The surface this antibody Fv covers is a patch of strands and loops on an archaeal protein, the probable glycine cleavage system H protein. Arginines, a lysine and a glutamate lie there among threonines, glycines and a tryptophan.

The target sequence: MVNYEGFDFPDDLYYTEDQIWVKKEDGKVRLGFTTFGMDLAGKIKFVRLRPAGKAIAAGRSIGTLESGKWTGPVKAPVGGTIAEVNDALKDNPGLLNEDPYGKGWIAVLEPDNLDADLANIQGADGLEDWVKKEFVEKKVA

The starting design: VH: QVQLVQSGAELKKPGSSVKVSCKASGYNIDDHFLNWVKQAPGQGLEWIGRIDPLFGDAHYNQDFKDKATLTVDKSTNTAYMELSSLRSEDTAVYYCARLEGMALDDWGQGTLVTVSS VL: DIQMTQSPSTLSASVGDRVTITCKASENIEKILSWYQQKPGKAPKLLIYGASRLFTGVPSRFSGSGSGTDFTLTISSLQPDDFATYYCGQAFSSPATFGQGTKVEVK

Computed backbone of the complex, before any changes:
């Protein structure tokens, strides 16, 4: 567990520069937003996700997220097929703020080339330095 | 790198329609909301609406709900705005602009639409 | 709708002057305020976002401050390239809205 400036980053996850976490689950991956990402975005008012069954390339959008501070795409951290989406977010998008590493998960993907895609994002090695850099780049004092 | 290139100026008669294009390059258009903004001669900026290119649905300023129709063609990375039932008050420069976060970080060069009899 | 009121409408200044432009929102918009620069015949360009964050490539003589309803754009030492019209804008609430603009012109 890395904690920096009051934000937790579990050390068993992978992270993108869009503040999306990735958890490996039996050949699939689960994804969501970090506490830091949700602090930057503010209270989530709306999230809309592509349905299960859709094939998505890494870096392409799987949905749209809207808060009072931010509107933008939910970018796929790895390429694959959407296996499951969190239907609870339709009625309770605030789960993204309340429990971002738990009940606030976004989607489960069946990856096409997981090891190659994970090599391009931040894992456990060097996580603390990566978090400090992300904070400096995104959280202007 | 990111660029929005709009179609050329249009001279139109009252009662006709016009379709303005906005072609994106340097990014995939469906990754960002695209906004449209009106600037009448000598006037300020007026937001028309925005489209979510991923899902194809648009949100309009109430003042433009019966005037403007926003669409996107993902296969050509191009957004469109159609203005219907043109009147002299529709004479303006029209901009497309990309939404990043809550700011319009890249703008097309503008398209002058002139409506005269 | 959130109304954005800029002042002044027109400002005469000389190169080297410190220029201050204000923008008032009719409702609390936190820090979700952007500043744009527009030159005649050109599209607007983003200068400042999040009330105080400098957009990439924008000179450091530009700065922004404020939160809630009252916001300020400052040019610390006006340069010849800075004679332009400036707009504040919010996308905090739909519809997005802009100030009426402030023309900065040579004295």

Every structure and binding verdict here comes from computation, not from experiment. Residues are numbered sequentially along each chain, without an antibody scheme, and the binder's are marked heavy or light.

At the start, CDR-H1 faces target Arg60, CDR-H2 lies across target Arg48, Thr64 and Glu66, and CDR-H3 and CDR-L1 meet target Lys69. Each variant is built from and compared with the parent, the best design so far.

Q: Does heavy N28S + heavy L54H + light I32E impair predicted binding?

A: Yes, predicted binding is impaired. In the parent, heavy Asn28 rests on target Arg60, heavy Leu54 on target Arg50, Ser61 and Gly63, and light Ile32 on target Lys69. Making two hydrophobic side chains polar may spoil that packing, but the variant has no reliable pose to inspect.

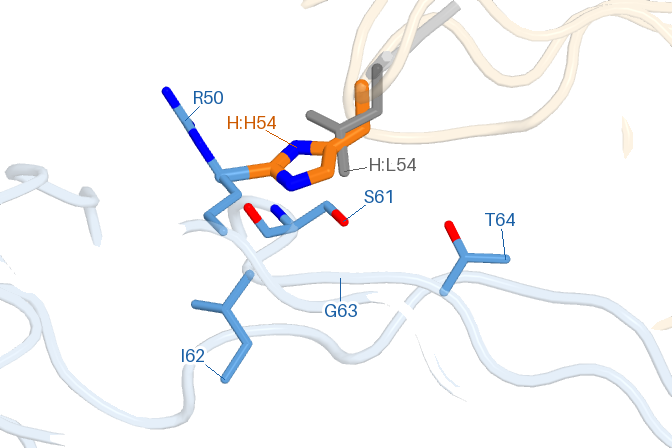
Heavy L54H, with the old side chain gray, the new one orange, and target residues including Arg50, Ser61 and Gly63 blue. Only one of the repeated predictions is pictured each time, with dashes for its possible hydrogen bonds; the text follows the consensus of the predictions, so the two can differ.

Q: Any predicted binding penalty from heavy R50L + heavy G101E?

A: None, and no bonus either, so the parent stays. Heavy Arg50's salt bridge to target Glu66 disappears, and heavy Glu101 sits near the like-charged target Asp18. New contacts may compensate, including a salt bridge from light Glu30 to target Lys69.

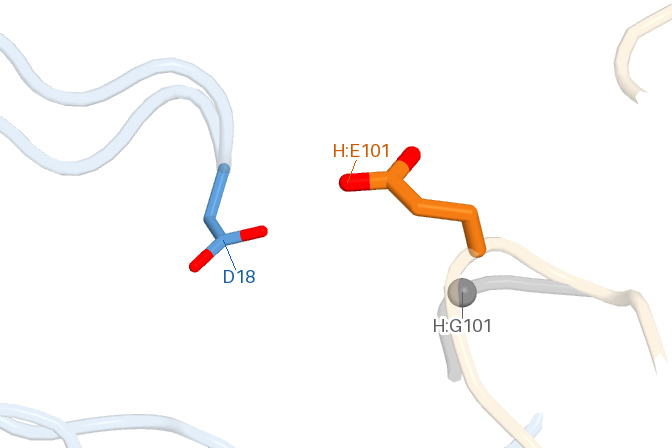
Heavy G101E near target Asp18, with the parent laid onto the new pose.

Q: Does the heavy E100Q + heavy M102I variant retain less computed affinity than the parent?

A: Yes, it is computed to retain less. In CDR-H3, heavy Glu100 has no stable target partner, while heavy Met102 lies against target Lys69 and Trp70. Branched isoleucine may fit less easily than flexible methionine, though the variant's placement is too uncertain to tell.

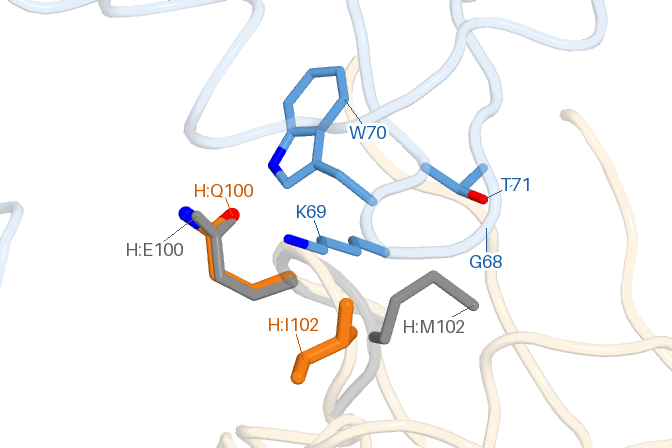
Heavy E100Q + heavy M102I laid onto the parent's pose, by target Lys69 and Trp70.

Q: Does heavy N28Y + heavy M102Q strengthen modelled binding?

A: Yes, modelled binding strengthens, and this becomes the parent. Heavy Tyr28 keeps the contact with target Arg60, and an aromatic ring offers arginine a broad face. Heavy Gln102 gives up methionine's packing, but light Phe92 now meets target Trp70, light Glu30 pairs with target Lys69, and heavy Asp31 hydrogen-bonds to the backbone of target Ser61. Either edit could be responsible.

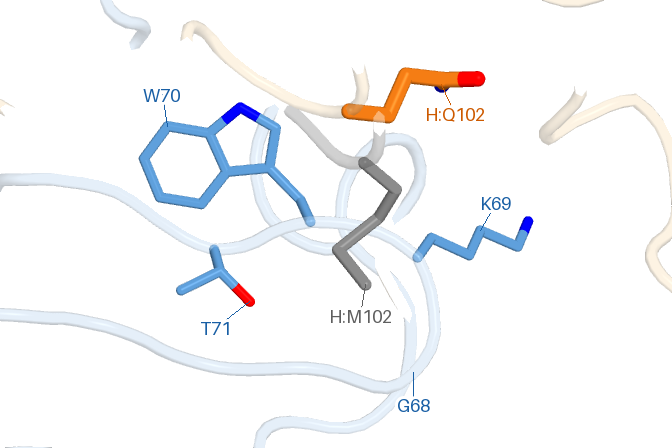
Heavy M102Q beside target Gly68, Lys69, Trp70 and Thr71.

Q: Is the heavy Y28V + heavy L54N + light R53K variant predicted to be worse at binding than the parent?

A: Yes, worse. It alters the ring on target Arg60, the leucine on target Arg50 and Gly63, and a CDR-L2 arginine that hydrogen-bonds to the backbone of target Glu137. Lost reach or packing is plausible, but no dependable pose confirms it.

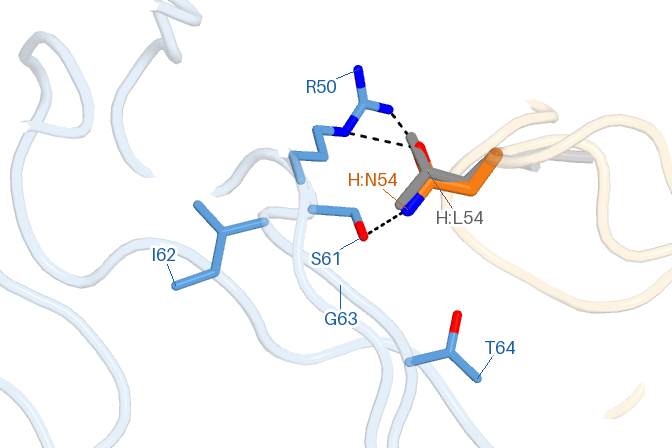
Heavy L54N beside target Arg50, Ser61 and Gly63.

Q: Would the heavy D31K + heavy L99H variant be expected to bind less well than the parent?

A: Yes, far less well. Heavy Asp31 forms a salt bridge with target Arg60 and bonds to the backbone of target Ser61, whereas heavy Leu99 only grazes target Thr71. Putting lysine beside arginine is the likelier cause, although the variant cannot be placed with confidence.

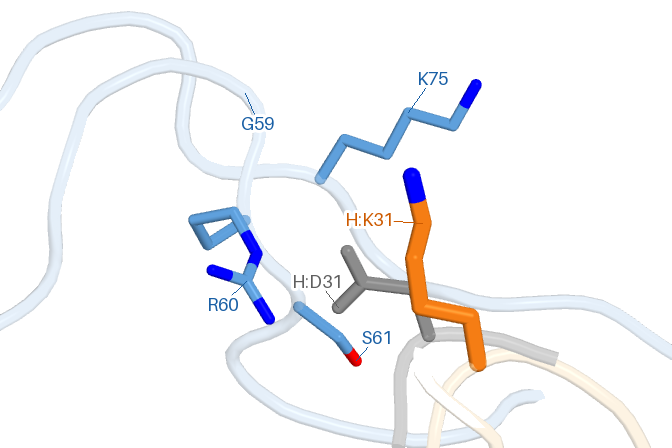
Heavy D31K with target Arg60, Ser61 and Lys75.

Q: Does heavy D30Q + heavy F55W + light E30W impair predicted binding?

A: Yes, predicted binding suffers. The edits remove the acids paired with target Arg60 and Lys69, and enlarge the ring lying on target Arg48, Leu49 and Gly63. With the new pose unresolved, lost charge and added bulk both remain suspects.

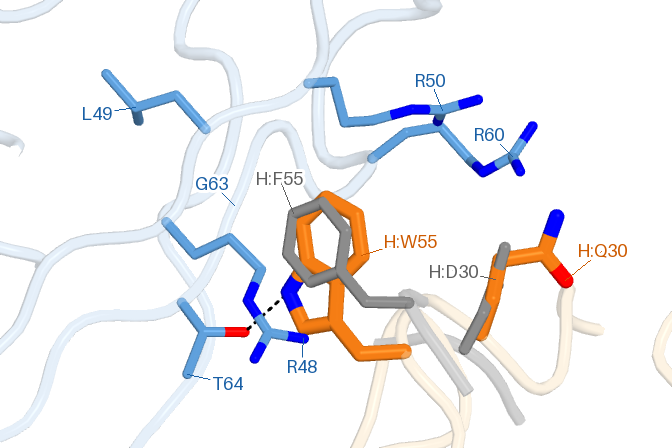
Heavy D30Q + heavy F55W with target Arg48, Leu49, Arg60 and Gly63.

Q: Any computed binding penalty from heavy D52N + light I32V + light F92Y?

A: None; it's a large computed bonus, and all three edits carry forward. Heavy Asn52 keeps the hydrogen bond to target Thr64 without aspartate's charge, and the smaller light Val32 still touches target Lys69. Light Tyr92 rests only on target Gly68, where phenylalanine spans Gly68 to Thr71.

The gain may lie in how the neighbours settle. Heavy Gly101 makes a backbone-to-backbone hydrogen bond with target Thr71, heavy Gln102 bonds to the backbone of target Lys69, and heavy Arg50 regains its salt bridge to target Glu66.

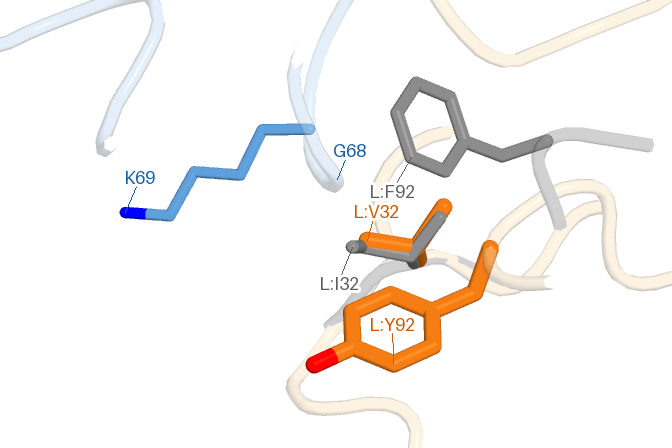
Light I32V + light F92Y by target Gly68 and Lys69, with the parent laid onto the new pose.

Q: Does the heavy D30E + light A91L variant retain less predicted affinity than the parent?

A: No, it is predicted to hold more, and it becomes the parent. Heavy Glu30 keeps the salt bridge to target Arg60 on a longer arm, and light Leu91 brushes target Gly68, where alanine has no lasting contact. Target Ser61 also gains a hydrogen bond from heavy Asp31 and packing from heavy Leu54, suggesting a snugger fit.

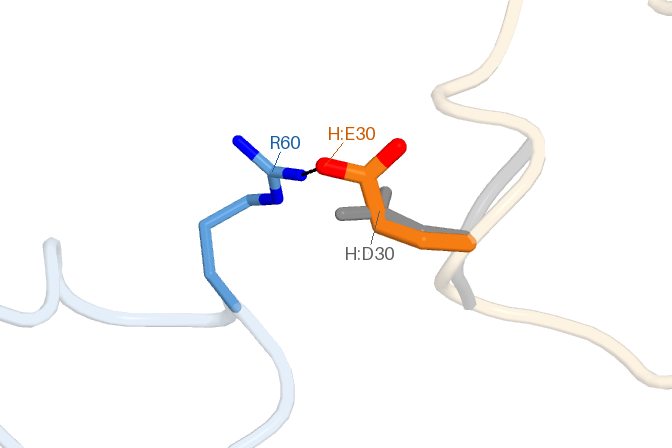
Heavy D30E beside target Arg60.

Q: Does heavy Y28F + heavy N52F + heavy L54T strengthen modelled binding?

A: No, modelled binding gets much weaker. Heavy position 28 stays aromatic, but heavy Phe52 cannot supply asparagine's hydrogen bond to target Thr64, and threonine offers less surface than the leucine covering target Arg50, Ser61, Gly63 and Thr64. That points to CDR-H2, though no trustworthy pose emerges.

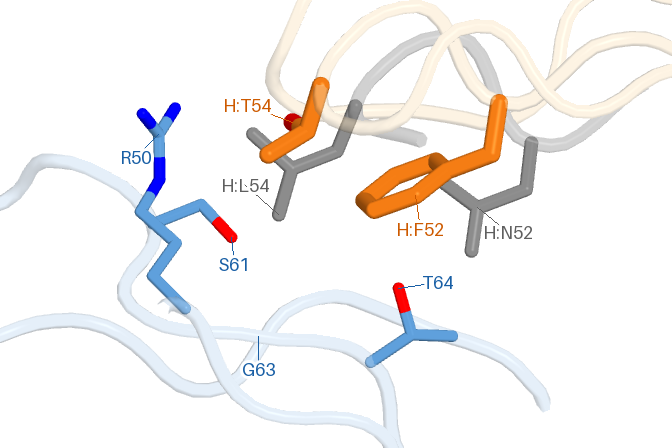
Heavy N52F + heavy L54T with target Arg50, Ser61, Gly63 and Thr64.

Q: Is the heavy N52V + heavy D57E variant predicted to be worse at binding than the parent?

A: Yes, worse. Heavy Glu57 preserves the salt bridge to target Arg48, but heavy Val52 hardly reaches target Thr64, and the hydrogen bond there is gone. So is the one from heavy Asp31 to target Ser61. Extra packing nearby apparently does not make up for them.

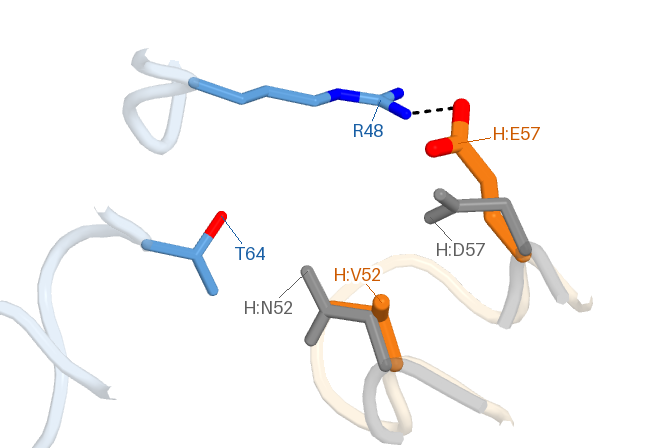
Heavy N52V + heavy D57E with target Arg48 and Thr64.

Q: Would the heavy Y28D + heavy D57E variant be expected to bind less well than the parent?

A: No, about as well, and the parent stays. Heavy Asp28 still lies against target Arg60 and adds a salt bridge, perhaps of little value because two acids already serve that arginine. Heavy Glu57 again pairs with target Arg48, and its apparent tolerance here casts suspicion on heavy N52V in the previous variant.

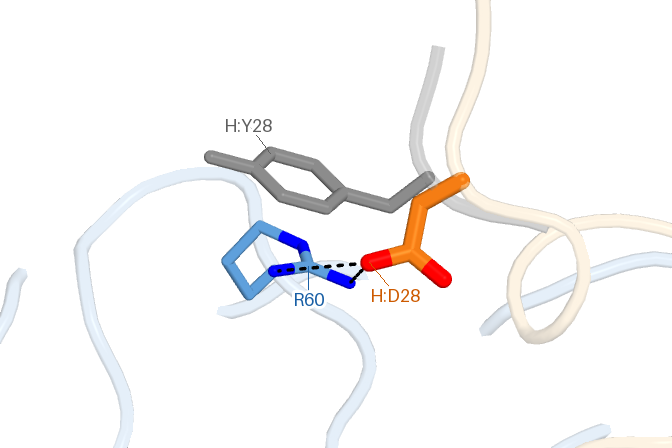
Heavy Y28D beside target Arg60.

Q: Does heavy Y28E + heavy G101L + light S52V impair computed binding?

A: Yes, computed binding is severely impaired. Heavy Glu28 still leans on target Arg60, and light position 52 has no stable contact before or after. Heavy Leu101, however, loses glycine's backbone bond to target Thr71. That close approach may leave no room for a side chain.

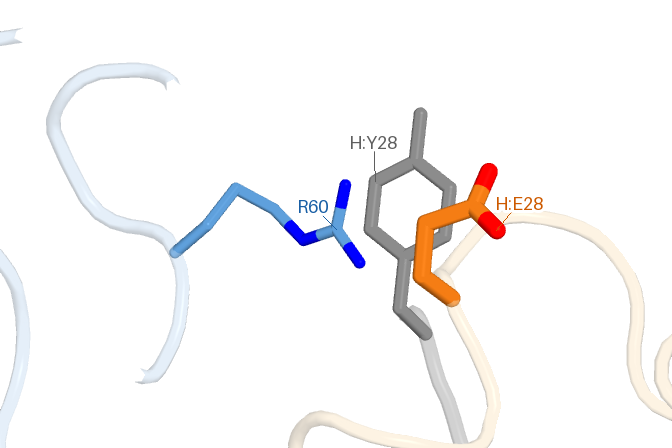
Heavy Y28E beside target Arg60.

Q: Any predicted binding penalty from heavy L54S + heavy F55R + light Y92L?

A: Yes, a large one. Heavy Leu54 and Phe55 form a hydrophobic pad over target Arg48 to Arg50 and Gly63, while light Tyr92 covers target Gly68. Serine shrinks the pad and arginine brings positive charge toward two target arginines. Both could hurt, but the variant finds no convincing pose.

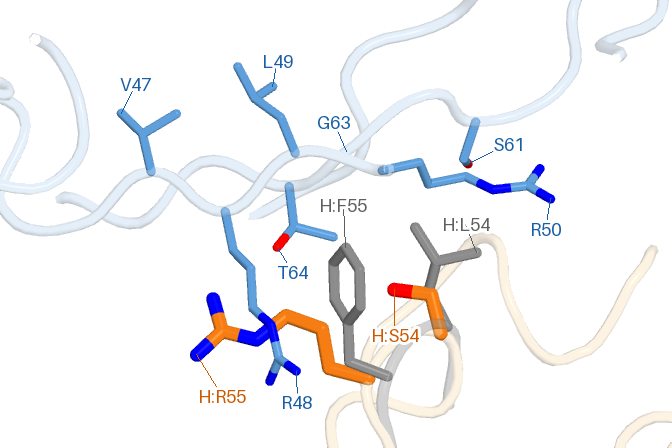
Heavy L54S + heavy F55R laid onto the parent's pose, by target Arg48, Arg50 and Gly63.

Q: Does the heavy D57I + heavy G101S + light S94L variant retain less modelled affinity than the parent?

A: Yes, it is modelled to retain far less. Heavy Ile57 trades the salt bridge with target Arg48 for packing, and light position 94 remains without a steady partner. Even a small serine at heavy 101 comes with loss of the backbone bond to target Thr71. Heavy Gln102 shifts its hydrogen bond from target Lys69 to Thr71, and heavy Asp31 loses its salt bridge to target Arg60.

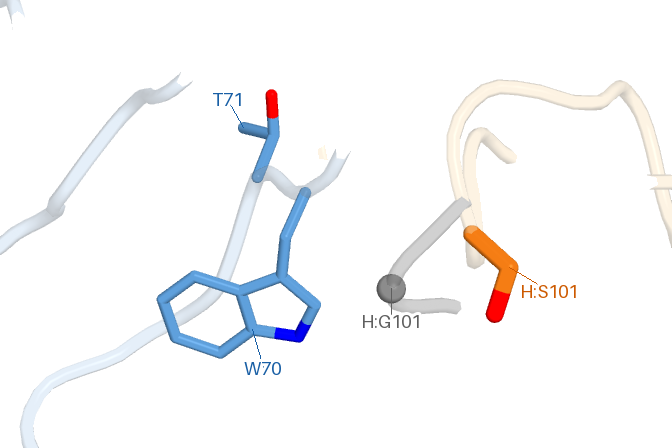
Heavy G101S beside target Trp70 and Thr71.

Q: Does heavy R50Q + heavy G101D strengthen predicted binding?

A: No, predicted binding gets much weaker. The pose shifts, the salt bridge to target Glu66 and the backbone bond to target Thr71 vanish, and heavy Asp101 approaches the like-charged target Asp18. The similar heavy R50L + heavy G101E is neutral in the starting design, perhaps because that design has no such backbone bond to lose.

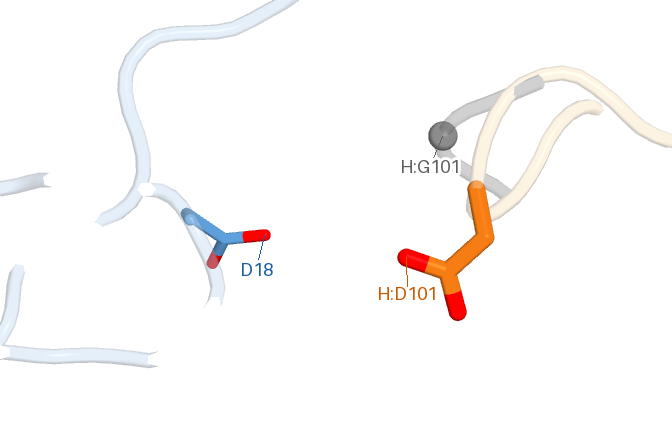
Heavy G101D near target Asp18, with the parent laid onto the new pose.

Q: Is the heavy G56S + heavy D57I + light E30D variant predicted to be worse at binding than the parent?

A: No, it's predicted to be better, and the edits are kept. Light Asp30 forms a salt bridge with target Lys69, which the parent's glutamate only skims. Heavy position 56 has no stable contact either way, and heavy Ile57 again rests on target Arg48 in place of a salt bridge. Its presence here suggests that it is not the main problem in the earlier variant with heavy G101S.

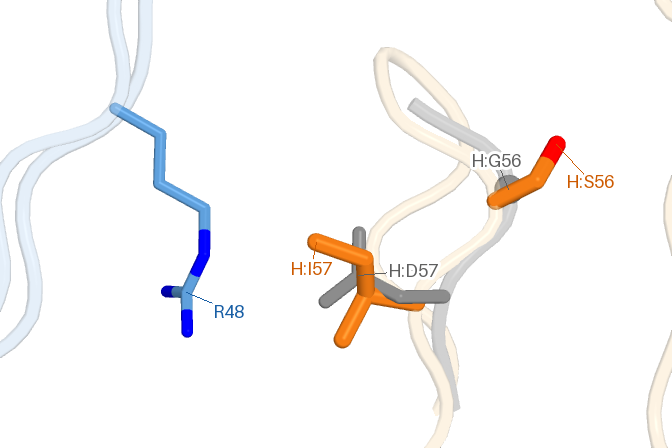
Heavy G56S + heavy D57I beside target Arg48.

This last variant is the best overall, with far better predicted binding than the start. Its sequence: VH: QVQLVQSGAELKKPGSSVKVSCKASGYYIEDHFLNWVKQAPGQGLEWIGRINPLFSIAHYNQDFKDKATLTVDKSTNTAYMELSSLRSEDTAVYYCARLEGQALDDWGQGTLVTVSS VL: DIQMTQSPSTLSASVGDRVTITCKASENIDKVLSWYQQKPGKAPKLLIYGASRLFTGVPSRFSGSGSGTDFTLTISSLQPDDFATYYCGQLYSSPATFGQGTKVEVK

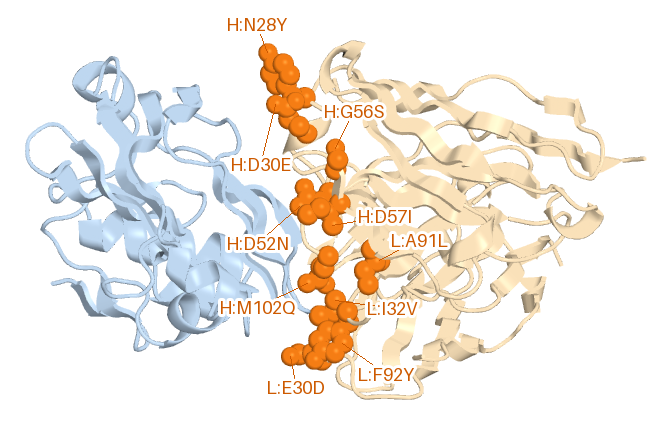
The whole final complex, target pale blue and binder pale orange, with side chains that differ from the start as orange spheres.

So what does this target want? Since edits always come in groups, each preference is an inference. Around target Arg60, the predictions favor acids at heavy 30 and 31, with tyrosine at heavy 28, where aspartate also seems tolerated. Along the strands, they favor heavy Asn52 bonding to target Thr64, the hydrophobic heavy Leu54 and Phe55, and heavy Arg50 opposite target Glu66. Heavy 57 can meet target Arg48 with either an acid or isoleucine.

Around target Gly68 to Thr71, they favor glycine at heavy 101 and glutamine at heavy 102 for hydrogen bonds to the target's backbone, light Asp30 for a salt bridge, and light Val32 and Tyr92 for packing. They disfavor positive charge at heavy 31 or 55, polar replacements at heavy 54, nonpolar ones at heavy 52, and a side chain at heavy 101 once its backbone bond has formed.